Researcher: One arginine on the target meets the binder in two ways, lying against an aromatic ring while pairing with a glutamate. It belongs to a type II 2-haloalkanoic acid dehalogenase from Actinomycetes, and the design facing it is a 66-residue minibinder.

The target sequence is: MNLADYDALSFDCYGTLIDWETGIAAVLAPWAKEAGLGLTDEELLVAYAENEAQAVRDTPAALYSEILAEAFRRTGDRLGRPVSDEWAQRLGDSVPDWPAFDDSADALASLARDYKLVILSNVHREGFAGSNRRLGVEFDRVITAEDVKAYKPAPNHFDALDEALKEMGVPRERLLHVAQSLFHDHVPAKRHGLPSVWINRRHDRPGWGATPEPEAEYSYDLEFPDMRSFAQAARQAKG

The starting binder is: NPRGRPMTAPELIRYIEELQRAIRRNERQLRKEPPESPAAIFLTARINYSRFLVESAARKLARVLA

Computed backbone of the complex, before any changes:
């Protein structure tokens, strides 16, 4: 695979560009401390993520702000301490507060010189608009779960991507999908016939953290530990 | 594997057994505590979390063995 052969990049956002784990833990950890639970941030996130996945399966057309709030309620019930409506709403409204990874803005600015940039994300429109203030680039297209009424790994985002590529005048074979999540992004990208780059931000740690564990087998075409390394390789290939 | 490969069936079985041992230890400690004491709340959360992990690992094991 040669990165110079591509004209457009589609990105997952949360886990790839935005540090959703830090963002969610900033709400969950104070709640858990108030409740006296004594769980670590990672333990809270692992419990949370399973409940988020279930909330998405139960209500696939809901806004991501609503998914966050419901997942938090389920997490509290599972841990034996109910979450108030105020706490649940606080998490649901928190997406704009989630920090970018320290390399995301500079990597995107570098990539924007040579590539069209597309967002392909499991988020609501307002949440992404808030997050994009931290990323600092103008994406050529933004495709959210709210736009397509579904969540990855459902095909809806990738079907909408095909339409966006036509509008941008980019041949489908010149698009590369870039993401951290093997389950949400790399599995459906392969089903859709798209090549993909794995941004493995947990390259130096065991396990999957709070990201859903992939199937027994997964595939991707290139792997990088972060967006900075990917952007450097893409710049070198173009130059 | 430090890169987070999926666990094998024997690894999942061992992991479940370790979690079940931790649950039994915490249940023994919980029986010594007054209801709704800070220690009882803490231990209950640990037990519920460990049971959640057992359920998650059991689903993964079922998929691997299918």
């Amino acid at each position: 695979m040669n990165l110079a052969d591509y004209d457009a990049l589609s990105f997952d956002c949360y886990g790839t560009l935005i540090d959703w784990e830090t963002g969610i833990a900033a709400v969950l950890a104070p709640w858990a401390k108030e409740a006296g639970l004594g769980l670590t941030d990672e333990e809270l996130l692992v419990a949370y993520a399973e409940n988020e996945a279930q909330a998405v399966r139960d209500t696939p057309a809901a806004l991501y702000s609503e998914i966050l709030a419901e997942a938090f309620r389920r997490t509290g019930d599972r841990l034996g301490r109910p979450v108030s409506d105020e706490w649940a709403q606080r998490l649901g409204d928190s997406v704009p507060d989630w920090p970018a990874f320290d390399d995301s803005a500079d990597a995107l600015a570098s990539l924007a010189r040579d590539y069209k940039l597309v967002i392909l994300s499991n988020v609501h429109r307002e949440g992404f608009a808030g997050s994009n203030r931290r990323l600092g680039v103008e994406f050529d297209r933004v495709i959210t779960a709210e736009d397509v009424k579904a969540y990855k790994p459902a095909p809806n985002h990738f079907d909408a991507l095909d339409e966006a590529l036509k509008e941008m005048g980019v041949p489908r074979e010149r698009l590369l999908h870039v993401a951290q999540s093997l389950f949400h992004d790399h599995v459906p990208a392969k089903r859709h016939g798209l090549p993909s780059v794995w941004i493995n931000r947990r390259h130096d740690r065991p396990g999957w953290g709070a990201t859903p564990e992939p199937e027994a087998e997964y595939s991707y075409d290139l792997e990088f530990p972060d967006m900075r390394s990917f952007a450097q390789a893409a710049r070198q290939a173009k130059g | 594997n430090p890169r987070g490969r999926p666990m094998t069936a024997p690894e999942l079985i061992r992991y479940i057994e370790e979690l079940q041992r931790a649950i039994r230890r915490n249940e023994r400690q919980l029986r010594k505590e007054p209801p709704e004491s800070p220690a009882a709340i803490f231990l209950t959360a640990r037990i519920n979390y460990s049971r959640f992990l057992v359920e998650s690992a059991a689903r993964k094991l079922a998929r691997v063995l299918a």

How do they fit together?

Modeller: Every structure and outcome here is computed rather than measured. That arginine is target Arg78. The binder's second helix lies across target Leu37, Leu39, Val46, Ala47 and Leu79, with salt bridges to Glu43, Glu50, Arg78 and Glu213. Binder loops reach target Arg81 and Trp208. Each variant is compared with the template, meaning the best design so far.

Researcher: Assess whether p.Phe52Asn in the binder damages binding to the target.

Modeller: It does; predicted binding suffers. Phe52 rests against target Val46, Ala47, Glu50 and Arg78, while the variant has no reliable placement. A small polar amide probably cannot cover the surface that the ring does. Phe52 stays.

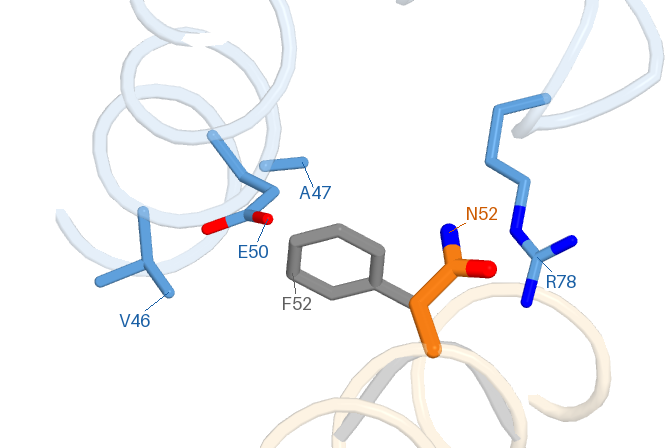
Binder p.Phe52Asn overlaid on the template pose, with the old side chain gray, the new one orange, and target Val46, Ala47, Glu50 and Arg78 blue. These views use one predicted model apiece and draw its polar contacts as dashes; the text follows the consensus of the predictions, so the two can differ.

Researcher: Can you tell me whether p.Ile41Phe improves or worsens binding?

Modeller: It worsens it, by prediction. Binder Ile41 sits on the second helix against target loop residues Gly36 and Arg81. The phenylalanine's contacts are uncertain, but its larger, flat side chain may fit those loops poorly. The template keeps isoleucine.

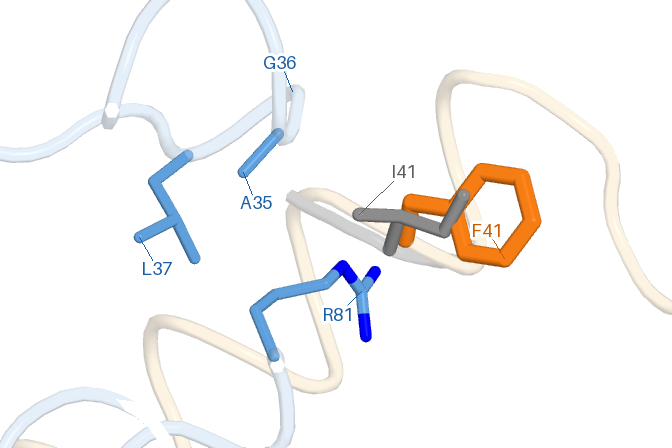
Binder p.Ile41Phe beside target Ala35, Gly36, Leu37 and Arg81.

Researcher: What verdict would you give p.Arg46Asp, p.Tyr49Phe, p.Glu55Arg and p.Arg59Ser together?

Modeller: Unfavourable; modelled binding goes down. Binder Arg46, Glu55 and Arg59 pair with target Glu43, Arg78 and Glu50 respectively, and Tyr49 lies on target Leu39, Glu43, Ala47 and Leu79. The variant cannot be placed with confidence. Reversing two charges and removing another plausibly spoils the pairing, though no single mutation can be blamed. The set is dropped.

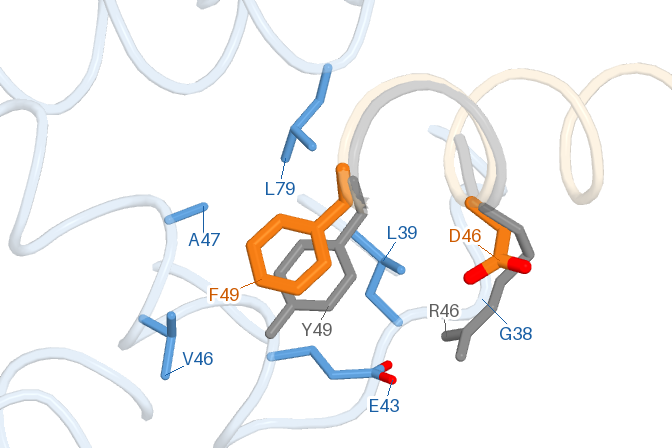
Binder p.Tyr49Phe and p.Arg46Asp overlaid on the template pose, near target Leu39, Glu43, Ala47 and Leu79.

Researcher: Any binding penalty from p.Arg46Gln alone?

Modeller: Yes, a predicted penalty. Binder Arg46 leans on target Leu39 as well as pairing with Glu43. Glutamine's position is unresolved, but it is shorter and neutral, so losing the salt bridge is a likely cause. Arginine remains.

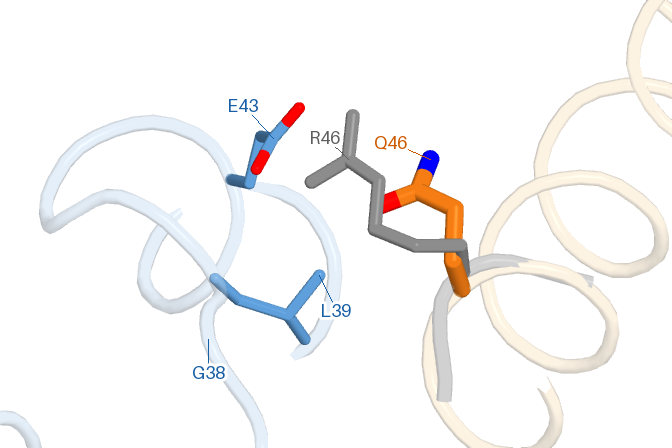
Binder p.Arg46Gln overlaid on the template pose, near target Gly38, Leu39 and Glu43.

Researcher: Is the p.Asn48Thr variant predicted to be the better binder here?

Modeller: No, predicted worse. Binder Asn48 touches target Leu79, and there is no dependable picture of the replacement. Threonine branches close to the backbone, which may suit both the helix and that contact less well. Asn48 is retained.

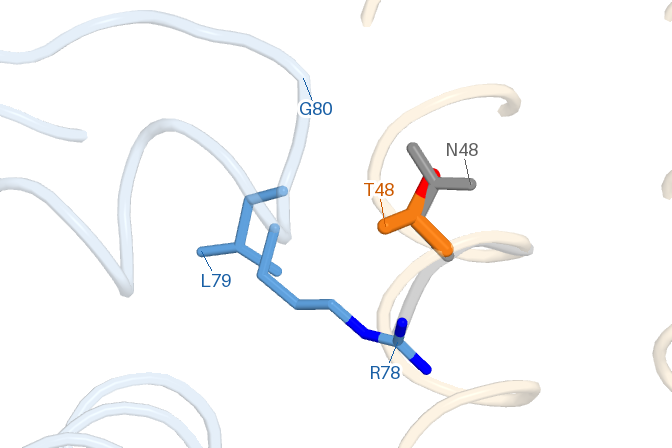
Binder p.Asn48Thr overlaid on the template pose, near target Arg78, Leu79 and Gly80.

Researcher: Assess whether p.Tyr49Arg damages binding.

Modeller: It does; computed binding suffers. Binder Tyr49 occupies a largely nonpolar patch around target Leu39, Ala47 and Leu79. Arginine could in principle pair with target Glu43, but no convincing arrangement emerges. The patch probably prefers a ring to a charge, and the template is unchanged.

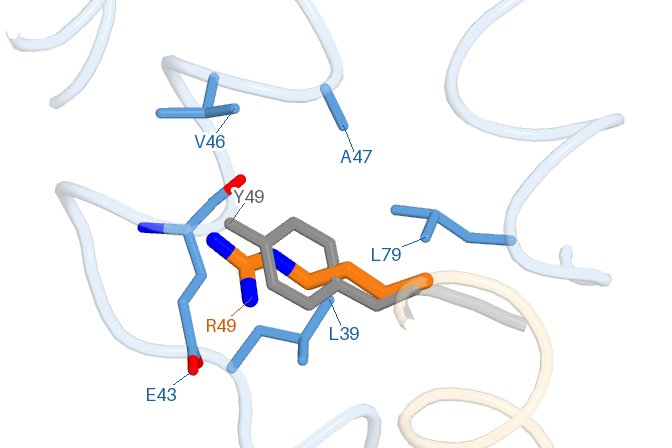
Binder p.Tyr49Arg overlaid on the template pose, near target Leu39, Glu43, Ala47 and Leu79.

Researcher: Does p.Phe52Arg improve or worsen binding?

Modeller: It is predicted to worsen it. The ring covering target Val46 and Ala47 is gone, and the arginine's contacts are unclear. Target Glu50 offers an opposite charge, but Arg78 offers a like one. As with asparagine, I suspect lost nonpolar packing. Phenylalanine stays.

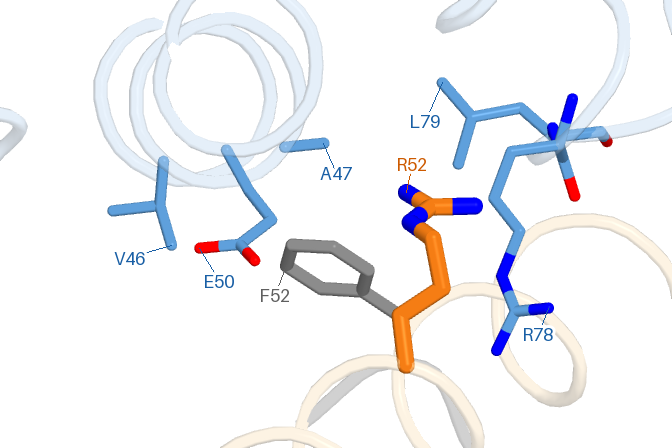
Binder p.Phe52Arg overlaid on the template pose, near target Val46, Ala47, Glu50 and Arg78.

Researcher: What verdict would you give p.Arg51Lys?

Modeller: Favourable; predicted binding goes up. Both side chains are positive, and from this spot on the second helix each only grazes target Arg78, so the contacts do not explain the gain. This variant becomes the template.

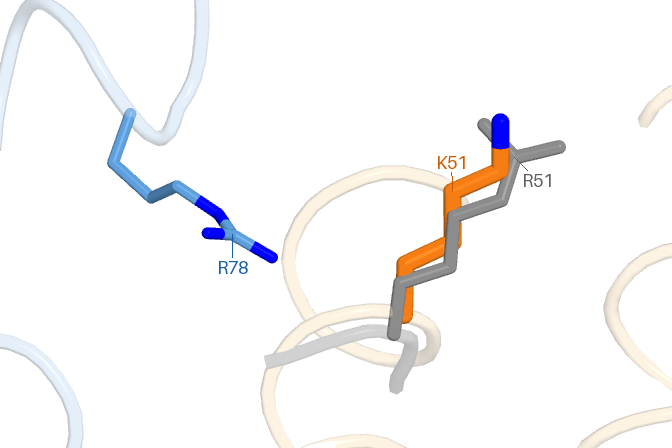
Binder p.Arg51Lys beside target Arg78.

Researcher: Any binding penalty from combining p.Arg3Gly, p.Tyr49Phe, p.Ser50Asn and p.Ser56Met?

Modeller: None; it's a predicted bonus. In the binder's opening loop, Arg3 rests on target Arg202 and makes a backbone hydrogen bond with Gly207. Gly3 only brushes target Asn200 and Arg202, while binder Pro2 gains contact with target Trp198.

On the helix, Phe49 keeps the tyrosine's contacts with target Leu39, Glu43 and Ala47 and adds Leu79, which Tyr49 misses in the current template. Position 50 has no lasting contact either way. Met56 reaches target Val46, where serine had no steady partner. Broader nonpolar packing may explain the gain, but the credit cannot be divided. All four mutations enter the template.

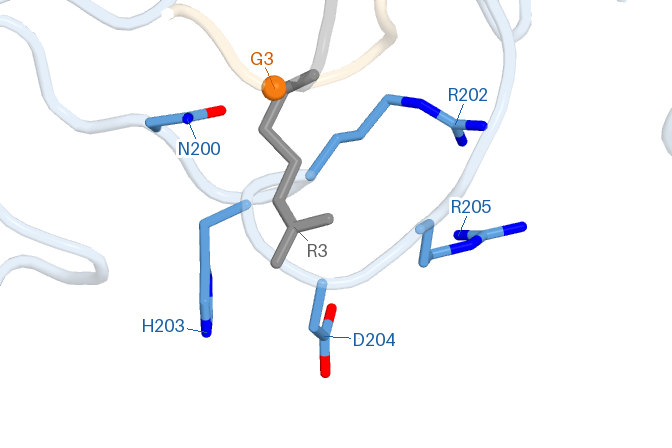
Binder p.Arg3Gly beside target Asn200, Arg202, His203, Asp204 and Arg205.

Researcher: Is the p.Phe49Lys variant predicted to be the better binder?

Modeller: No, predicted far worse. The ring against target Leu39, Glu43, Ala47 and Leu79 gives way to a flexible, charged chain, and the binder has no trustworthy position. Like arginine here, lysine is probably costly to bury among leucines. Phe49 stays.

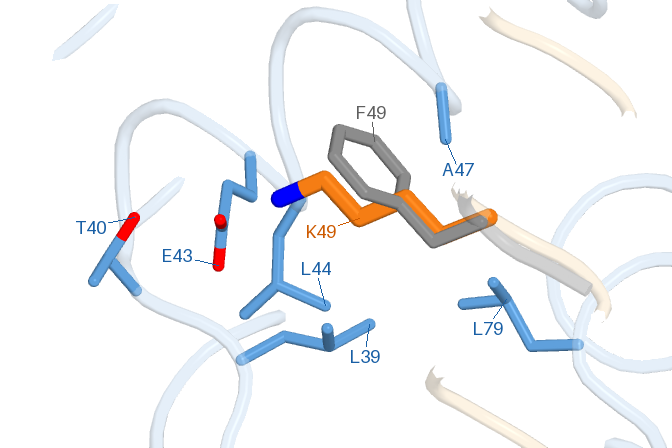
Binder p.Phe49Lys overlaid on the template pose, near target Leu39, Glu43, Ala47 and Leu79.

Researcher: Assess whether p.Phe52Tyr damages binding.

Modeller: It does; predicted binding suffers badly. Tyrosine adds only a hydroxyl to the ring lying among target Val46, Ala47, Glu50 and Arg78, yet the complex becomes uncertain. There may be no room or hydrogen-bond partner for it. With the asparagine and arginine results, this suggests a snug site for a nonpolar ring, so Phe52 remains.

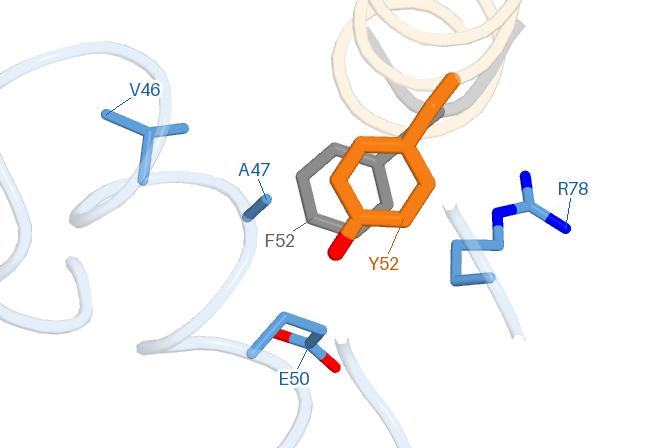
Binder p.Phe52Tyr beside target Val46, Ala47, Glu50 and Arg78.

Researcher: Can you tell me whether p.Gly4Lys, p.Ala45Gly, p.Phe49Trp and p.Glu55Arg together improve or worsen binding?

Modeller: They greatly worsen it in the prediction. In the template, Gly4 skims target Arg205, Gly207 and Trp208, Ala45 meets target Leu37, Phe49 fills its patch, and Glu55 pairs with target Arg78. The new contacts cannot be trusted. Glycine may loosen the helix, tryptophan may crowd the patch, and arginine may repel Arg78, but these effects are not separated. None is kept.

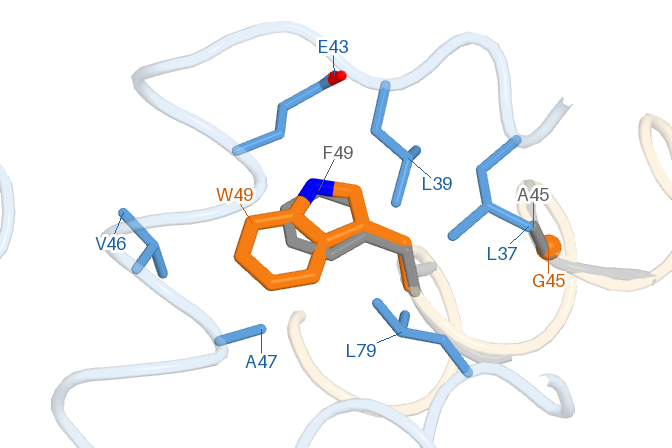
Binder p.Phe49Trp and p.Ala45Gly overlaid on the template pose, near target Leu37, Leu39, Glu43 and Leu79.

Researcher: What is your verdict on p.Arg5Leu, p.Pro6Phe, p.Glu36Asp and p.Phe49Arg as a set?

Modeller: Unfavourable; expected binding falls sharply. Binder loop residues Arg5 and Pro6 have no consistent target contact, whereas Glu36 pairs with target Arg81 and Phe49 covers the leucine patch. No clear bound arrangement results. A charge at position 49 is a suspect, given the earlier single mutations, though the shorter aspartate or the other loop changes could contribute. The template stands.

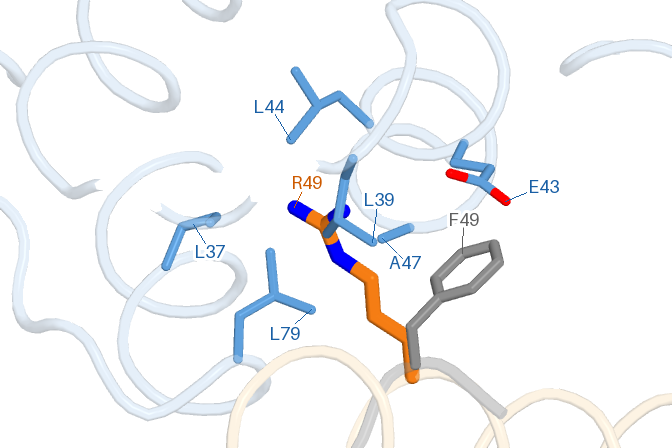
Binder p.Phe49Arg overlaid on the template pose, near target Leu39, Glu43, Ala47 and Leu79.

Researcher: Any binding penalty from p.Leu53His?

Modeller: Yes, a large predicted penalty. Binder Leu53 only just reaches target Val46 and histidine's placement is doubtful, so direct contacts hardly explain it. Leucine sits one helical turn from binder Phe49 and may support that nonpolar face. It stays.

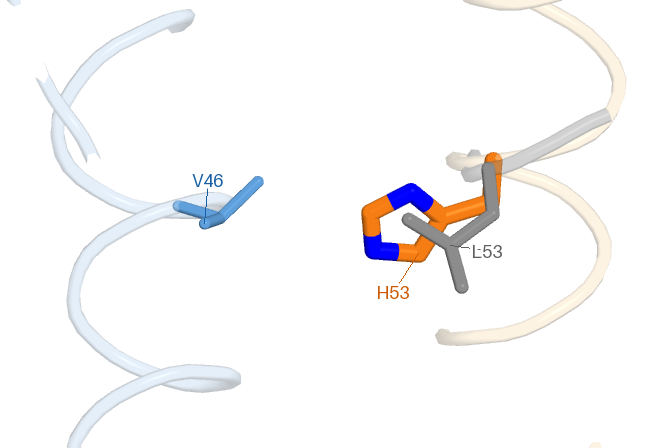
Binder p.Leu53His beside target Val46.

Researcher: Is the p.Phe42Ala variant predicted to be the better binder?

Modeller: Yes, predicted far better. Binder Phe42 presses against target Gly38, while alanine lightly touches Gly36 and Leu37. Further along the helix, binder Phe49 gains contact with target Val46. Removing bulk opposite the target loop may let the helix settle more favourably. Ala42 joins the template.

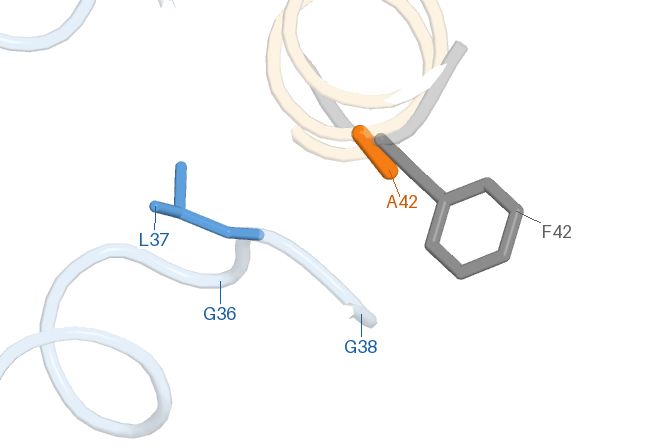
Binder p.Phe42Ala beside target Gly36, Leu37 and Gly38.

Researcher: Assess whether p.Ala45Trp damages binding.

Modeller: It does; modelled binding suffers severely. The methyl group of binder Ala45 fits against target Leu37, and the tryptophan variant finds no convincing fit. Its large ring system probably holds the helix away from the loop. Alanine is kept.

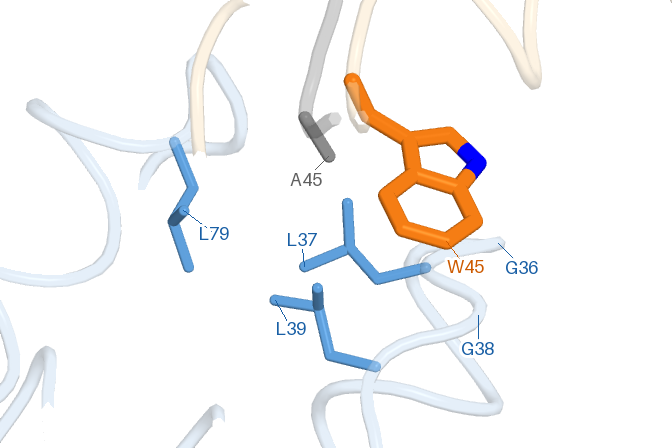
Binder p.Ala45Trp beside target Gly36, Leu37, Gly38, Leu39 and Leu79.

Researcher: Which design comes out best overall?

Modeller: The template carrying p.Arg3Gly, p.Phe42Ala, p.Tyr49Phe, p.Ser50Asn, p.Arg51Lys and p.Ser56Met. It is predicted to bind far better than the starting design, with a confidently modelled interface.

Its sequence is: NPGGRPMTAPELIRYIEELQRAIRRNERQLRKEPPESPAAIALTARINFNKFLVEMAARKLARVLA

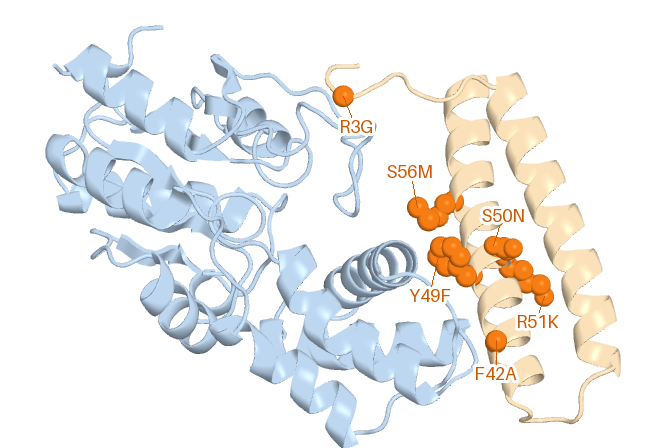
The whole final complex, with the target pale blue, the binder pale orange, and side chains that differ from the start as orange spheres.

Researcher: What does this target want from a binder?

Modeller: The predictions favour a helix with a nonpolar centre. Binder Phe49 covers target Leu39, Glu43, Val46 and Ala47, while Phe52 lies among target Val46, Ala47, Glu50 and Arg78. Binder Met56 extends that face at Val46, though its own contribution is not isolated. Opposite the target loop around Leu37, they favour small alanines at binder positions 42 and 45. They also favour lysine at 51 and keeping Ile41, Leu53 and Asn48, which now hydrogen-bonds to the backbone of target Arg78.

Complementary charges surround that centre. Binder Arg46 pairs with target Glu43 and hydrogen-bonds to the backbone of Gly38. Binder Glu36 and Glu55 meet target Arg81 and Arg78, while binder Arg59, Lys60 and Arg63 meet target Glu50, Glu213 and Glu215. Of these, only Arg46 is tested alone.

The predictions argue against a positive charge at 49, polar replacements at 52, even tyrosine, histidine at 53, losing the charge at 46, and bulky rings at 41, 42 or 45, where the helix passes the target's loop.